# Fitting a minibinder to a bacterial DUF6036 protein

How can a small protein grip a surface made largely of helices? On this target, a bacterial DUF6036 domain-containing protein, the site mixes aliphatic and aromatic side chains with charged groups and exposed backbone. Covering nonpolar surface releases water, but burying a polar group without a partner costs energy.

Target sequence: MNREEFDHAVRAAGAILGENELLVIGSQALHASVPGDVPPEAARSIEADIAALDDPNELKADLIDGTIGEVSMFHRTFGYYAQGITRSTAILPRGWQDRLIRYETPNTNRVVAWCLEIHDLWISKALASRRKDIAFCAALIAEELVETDILVCRLEKVDGIEAARRIQAVGLIDGLSGTG

Starting binder, 71 residues: MSLENLSKEEVYERMKKINKAFYVFAEIIYESGGKKSEEEIEEELRKYFKENPEELNEEELEALLDIVLPN

All structures here are models, and every effect on binding is predicted from them rather than measured. Mutations always belong to the binder. Each round is compared with the reference, the best design so far.

## Round 1: D66I

Binder D66, in helix 3, hydrogen-bonds through its backbone to target R11. With isoleucine, the modelled interaction gets much stronger, and this becomes the reference. The backbone bond survives, while the new side chain lies against target R11 and N109. It probably helps by covering surface that aspartate left unused.

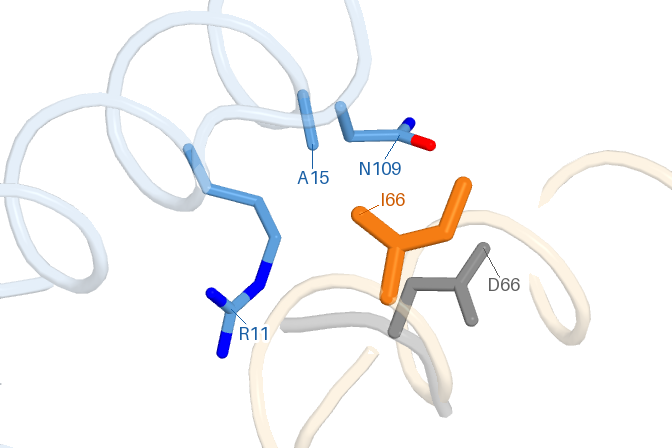
D66I beside target R11, A15 and N109, with the old side chain gray, the new one orange and target residues blue. The close-ups each come from a single predicted structure, whose polar contacts are dashed; the discussion ignores those that don't recur across predictions.

## Round 2: M15H

M15, in binder helix 1, rests against target L63, G66 and T67. Histidine is predicted to be very harmful and is dropped. It keeps the first two contacts but loses target T67, as does binder F22. A rigid, polar ring seems poorly suited to this shallow patch.

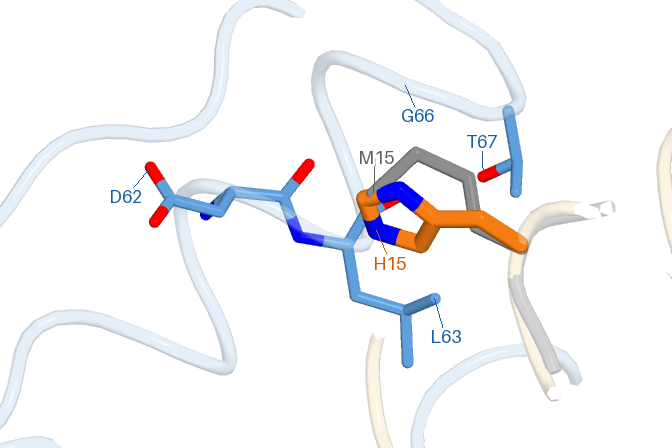
M15H with target D62, L63, G66 and T67.

## Round 3: R14F

Binder R14 only grazes target L63 in the reference. The variant underperforms in silico and is set aside. Phenylalanine sits more fully against that leucine, so the contacts do not explain the loss.

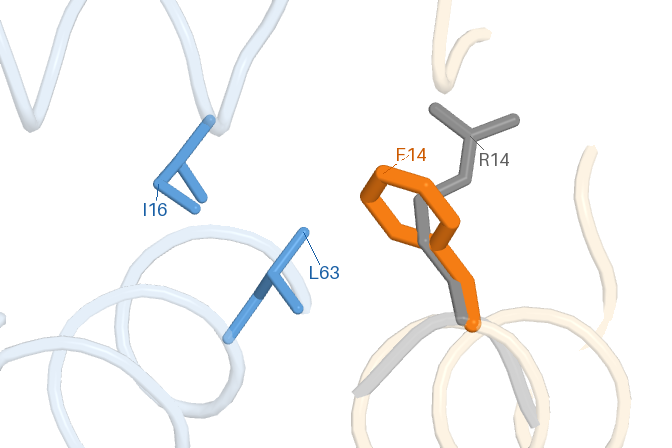
R14F near target I16 and L63.

## Round 4: M15I

Again the starting point is methionine against target L63, G66 and T67. Isoleucine is predicted to be harmless but no improvement, so the reference stays. It preserves the same contacts, suggesting that another aliphatic shape can do methionine's job.

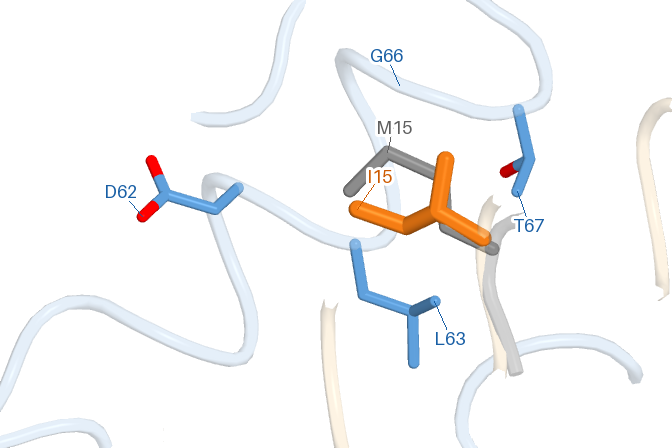
M15I with target D62, L63, G66 and T67.

## Round 5: I67Q

Binder I67 nestles among target A12, A15, I16 and F74, and its backbone hydrogen-bonds to target H8. The modelled interaction becomes far weaker with glutamine, which is discarded. Only the A15 contact remains from that set, and the backbone bond shifts to target R11. The nonpolar pocket probably cannot satisfy an amide.

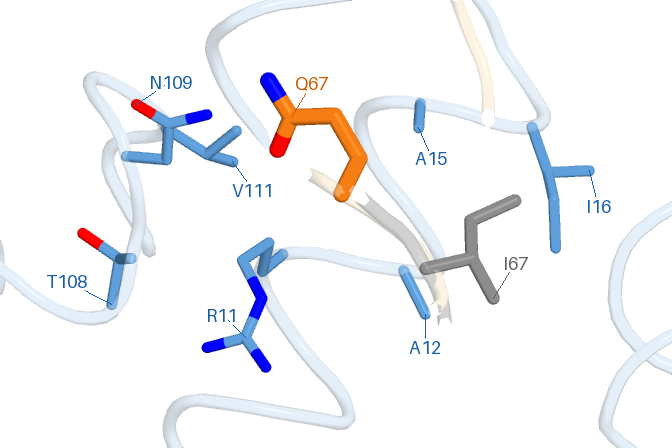
I67Q among target R11, A12, A15 and I16.

## Round 6: M1R+L3M+F25Y+V68I

Binder M1 has no steady partner. L3 touches target L17, K60 and L63, F25 meets target T77 and F78, and V68 brushes target F78. The combination underperforms badly in silico and is dropped. The mutated positions largely keep their contacts, although binder F22 loses target T67 and binder I67 loses target F74. No single culprit can be identified.

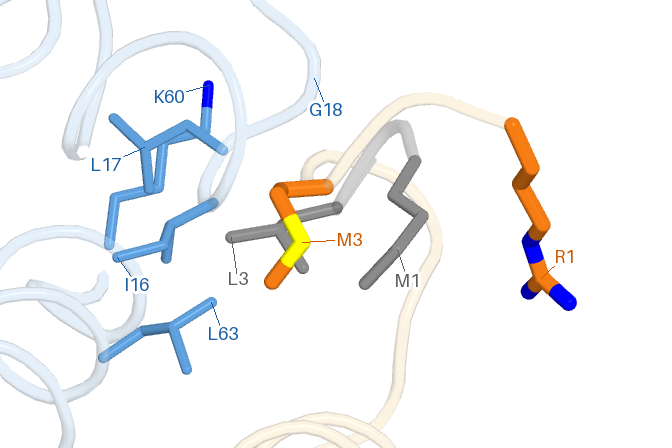
L3M and M1R near target I16, L17, K60 and L63.

## Round 7: L3H+R14F+M15I+A26H

Binder L3 lies against target L17, K60 and L63. R14 grazes target L63, M15 covers target L63, G66 and T67, and A26 touches target M73. Together these mutations are predicted to be helpful, and all enter the reference.

Binder H26 now hydrogen-bonds to target T77, and F14 spans target I16 and L63. I15 keeps methionine's partners, while H3 merely brushes target K60. The new bond may contribute, but no mutation is isolated. Notice that R14F, unfavorable alone, can belong to a favorable set.

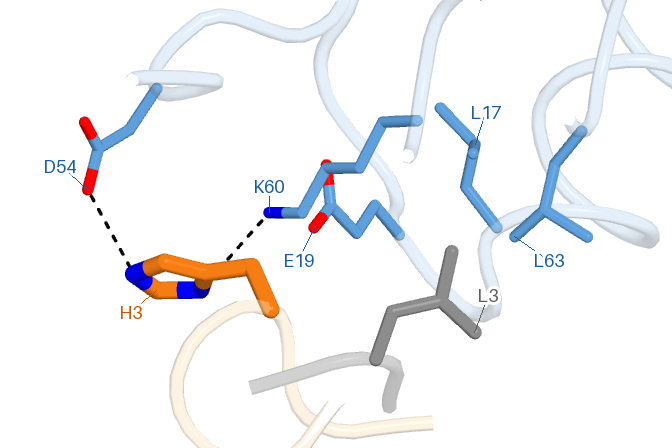
L3H near target L17, E19, K60 and L63.

## Round 8: H3Y

Binder H3 makes only glancing contact with target K60. Tyrosine weakens the modelled interaction, so histidine stays. The new residue hydrogen-bonds to the backbone of target I16 and touches L17 and L63. Meanwhile binder N19 loses target M73, and binder F22 loses target T77. The local gain may come at the expense of fit farther along helix 1.

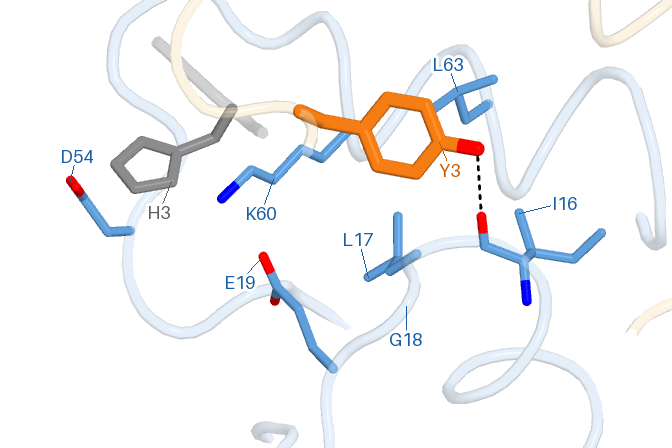
H3Y near target I16, L17, K60 and L63.

## Round 9: S7N+K8H+A63I+I66Q

Binder S7 skims target L59, and K8 leans on it. A63 touches target A15, while I66 covers target R11 and A15. This set performs about as well as the reference in silico and is not adopted. Binder Q66 keeps isoleucine's partners and hydrogen-bonds to target R11 and N109, while I63 adds target I16. Helix 1 sheds some contacts, so gains and losses may cancel. Position 66 apparently need not be strictly nonpolar.

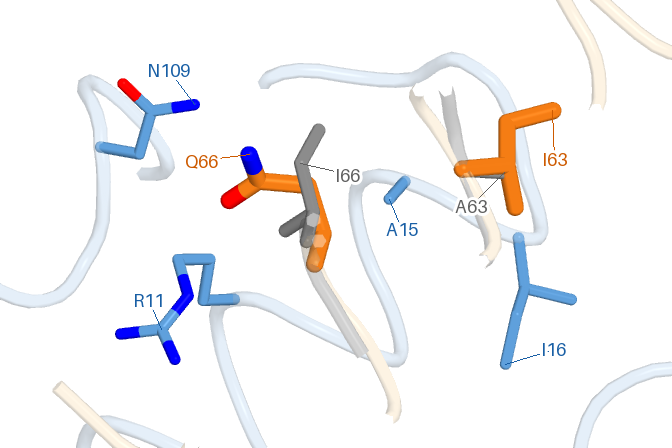
I66Q and A63I beside target R11, A15, I16 and N109.

## Round 10: K8M+I15L+N19K+P70R

Binder K8 touches target L59, I15 covers target L63, G66 and T67, and P70 brushes target R11. N19 hydrogen-bonds to the backbone of target G66 and M73. The set is predicted to be severely harmful and is rejected. The variant cannot be placed reliably on the target, so its contacts are unknown. Losing asparagine's bonds is one possible cause.

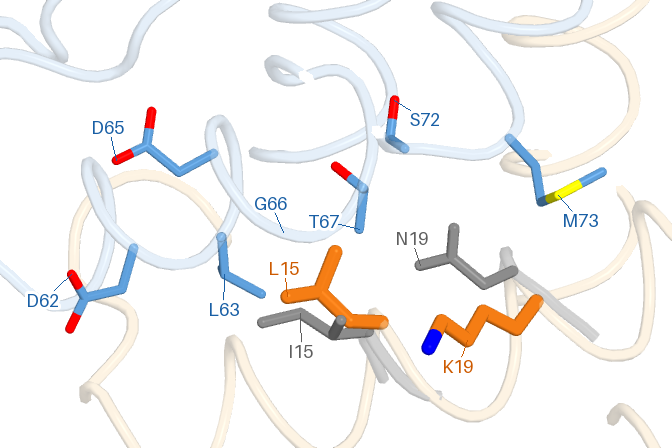
N19K and I15L, laid onto the earlier design's pose, near target L63, G66, T67 and M73.

## Round 11: F22M+H26Y+A63I+V68M

Binder F22 sits among target M73, F74, T77 and F78, and H26 hydrogen-bonds to target T77. A63 touches target A15, and V68 skims target F78. The modelled interaction gets weaker, and the reference stands.

Binder M22 reaches only target T67 and M73, and Y26 trades the hydrogen bond for contact with target M73. M68 picks up target T77 and F78, but perhaps cannot make up for the missing ring at 22.

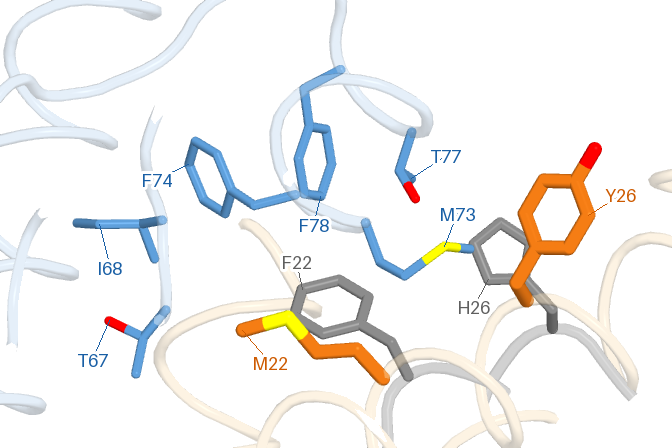
F22M and H26Y near target M73, F74, T77 and F78.

## Round 12: V11A+F14M+N19D+H26M

Binder V11 contacts target L59, D62 and L63, and F14 spans target I16 and L63. N19 bonds to the backbone of target G66 and M73, and H26 to target T77. In silico, the variant underperforms by a wide margin and is dropped.

Binder A11 hardly reaches target L63, M14 loses target I16, and the hydrogen bonds at 19 and 26 vanish. Aspartate cannot donate to backbone carbonyls as asparagine can, though any of these losses could matter.

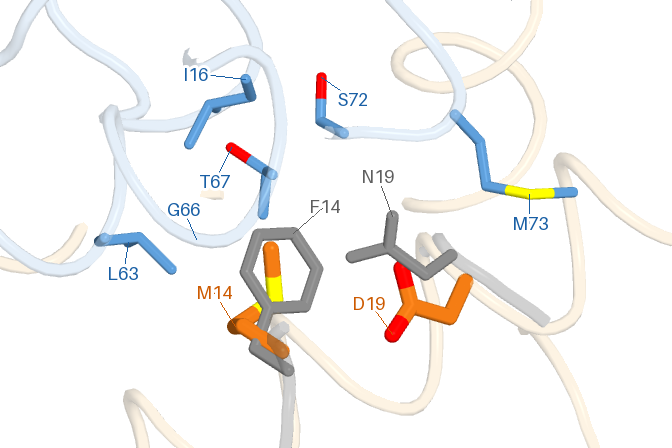
F14M and N19D near target I16, L63, G66 and M73.

## Round 13: V11Y+I18A+A63Y+V68M

Binder V11 fits against target L59, D62 and L63. I18 touches target T67, A63 meets target A15, and V68 skims target F78. These changes are predicted to be very harmful and are discarded. No trustworthy arrangement of the complex emerges. Tyrosines may crowd close-fitting positions while alanine leaves a gap, but this is conjecture.

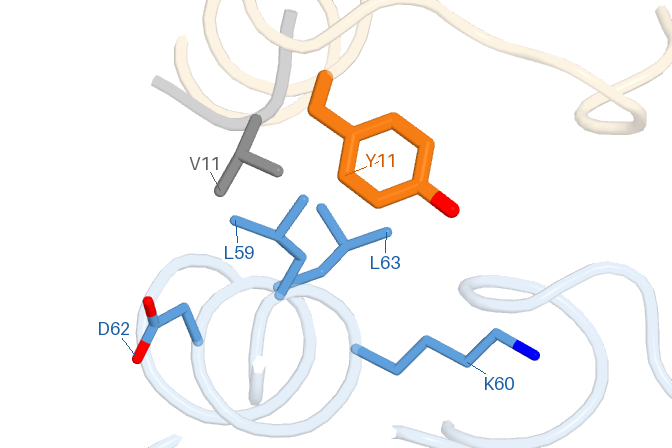
V11Y beside target L59, K60, D62 and L63.

## Round 14: S7T+E10S+L64F+I67V

Binder S7 skims target L59, while E10 and L64 have no steady partners. I67 occupies the pocket of target A12, I16 and F74. The modelled interaction gets stronger, and the whole set joins the reference.

Binder V67 keeps the pocket and the backbone bond to target H8, and the other mutated positions gain no contacts. Elsewhere, binder M1 and I18 reach target I16, and F14 reaches target T67, while I15 loses some contact. A subtle reseating may explain the gain.

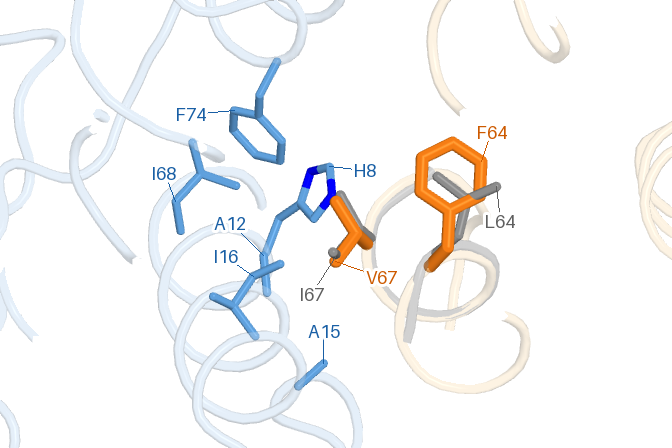
I67V and L64F near target H8, A12, I16 and F74.

## Round 15: M1A+T7L+F14I+H26Y

Binder M1 touches target I16, T7 skims target L59, F14 spans target I16, L63 and T67, and H26 bonds to target T77. This combination underperforms in silico and is not kept. Binder L7 settles against target L59, and Y26 hydrogen-bonds to target M73 and T77. However, binder A1, I14 and the unmutated H3 all lose contact with target I16, which may outweigh those gains.

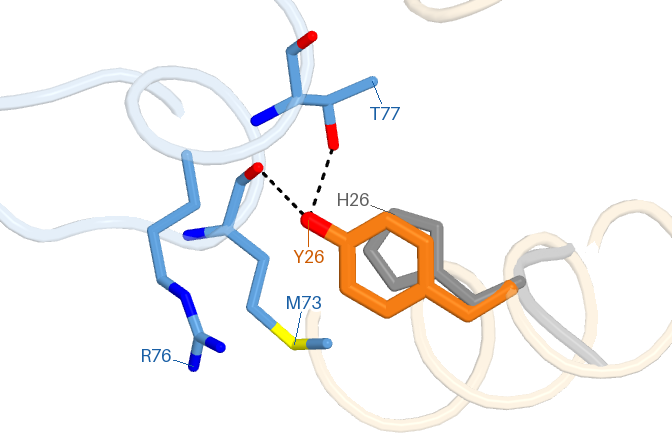
H26Y beside target M73, R76 and T77.

## Round 16: F14L

Binder F14 bridges target I16, L63 and T67. The modelled interaction is essentially unchanged with leucine, and phenylalanine stays. Leucine retains only target L63, while binder M1 forms backbone hydrogen bonds with target A15 and G18, perhaps compensating. An aromatic ring at 14 seems dispensable.

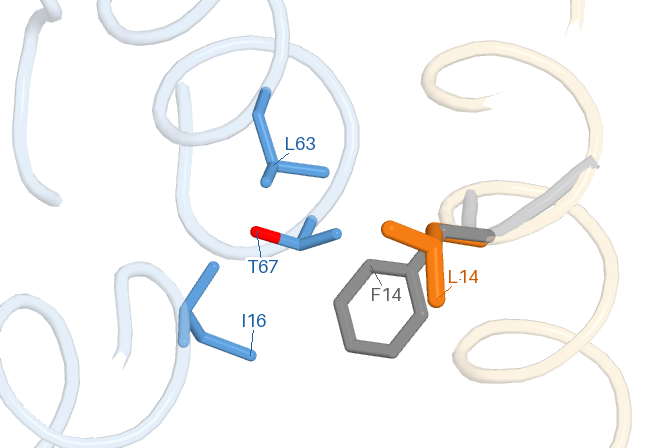
F14L with target I16, L63 and T67.

## Round 17: H3Y

In the present reference, binder H3 hydrogen-bonds to the backbone of target I16 and touches L17 and L63. This time tyrosine is predicted to be harmless, though no better, and is not adopted. It keeps those contacts and also rests against target I16 and G18, while binder M1 and F14 each lose a partner. The contrast with round 8 suggests that a mutation's effect depends on its background.

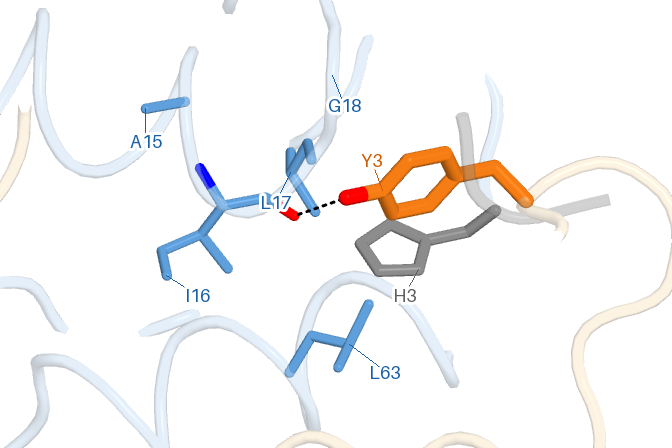
H3Y near target I16, L17, G18 and L63.

## What this target asks of a binder

The best design comes from round 14 and far outperforms the start in silico. It carries L3H, S7T, E10S, R14F, M15I, A26H, L64F, D66I and I67V.

Final sequence: MSHENLTKESVYEFIKKINKAFYVFHEIIYESGGKKSEEEIEEELRKYFKENPEELNEEELEAFLIVVLPN

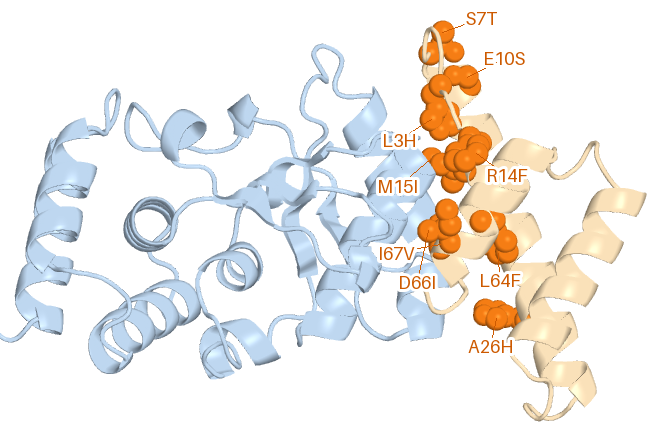
The final complex, with the target pale blue, the binder pale orange and side chains that differ from the start as orange spheres.

The predictions favor a mostly nonpolar interface with hydrogen bonds at its edges. The clearest evidence concerns binder helix 3. Position 66 benefits from an uncharged side chain lying along target R11, with isoleucine preferred to aspartate and glutamine tolerated within a set. Position 67 calls for isoleucine or valine against target A12, I16 and F74. Avoid glutamine there.

On helix 1, the predictions favor methionine or isoleucine at 15, over target G66, and disfavor histidine. Position 14 accepts phenylalanine or leucine against target L63, although the benefit over arginine is unproven.

Evidence from combined mutations is less certain. It favors keeping binder V11 against target L59 and L63, I18 against target I16 and T67, and F22 against target M73 and F74. It also favors polar N19 near the target backbone and H26 bonded to target T77. Throughout, avoid adding a local contact at the cost of the fit elsewhere.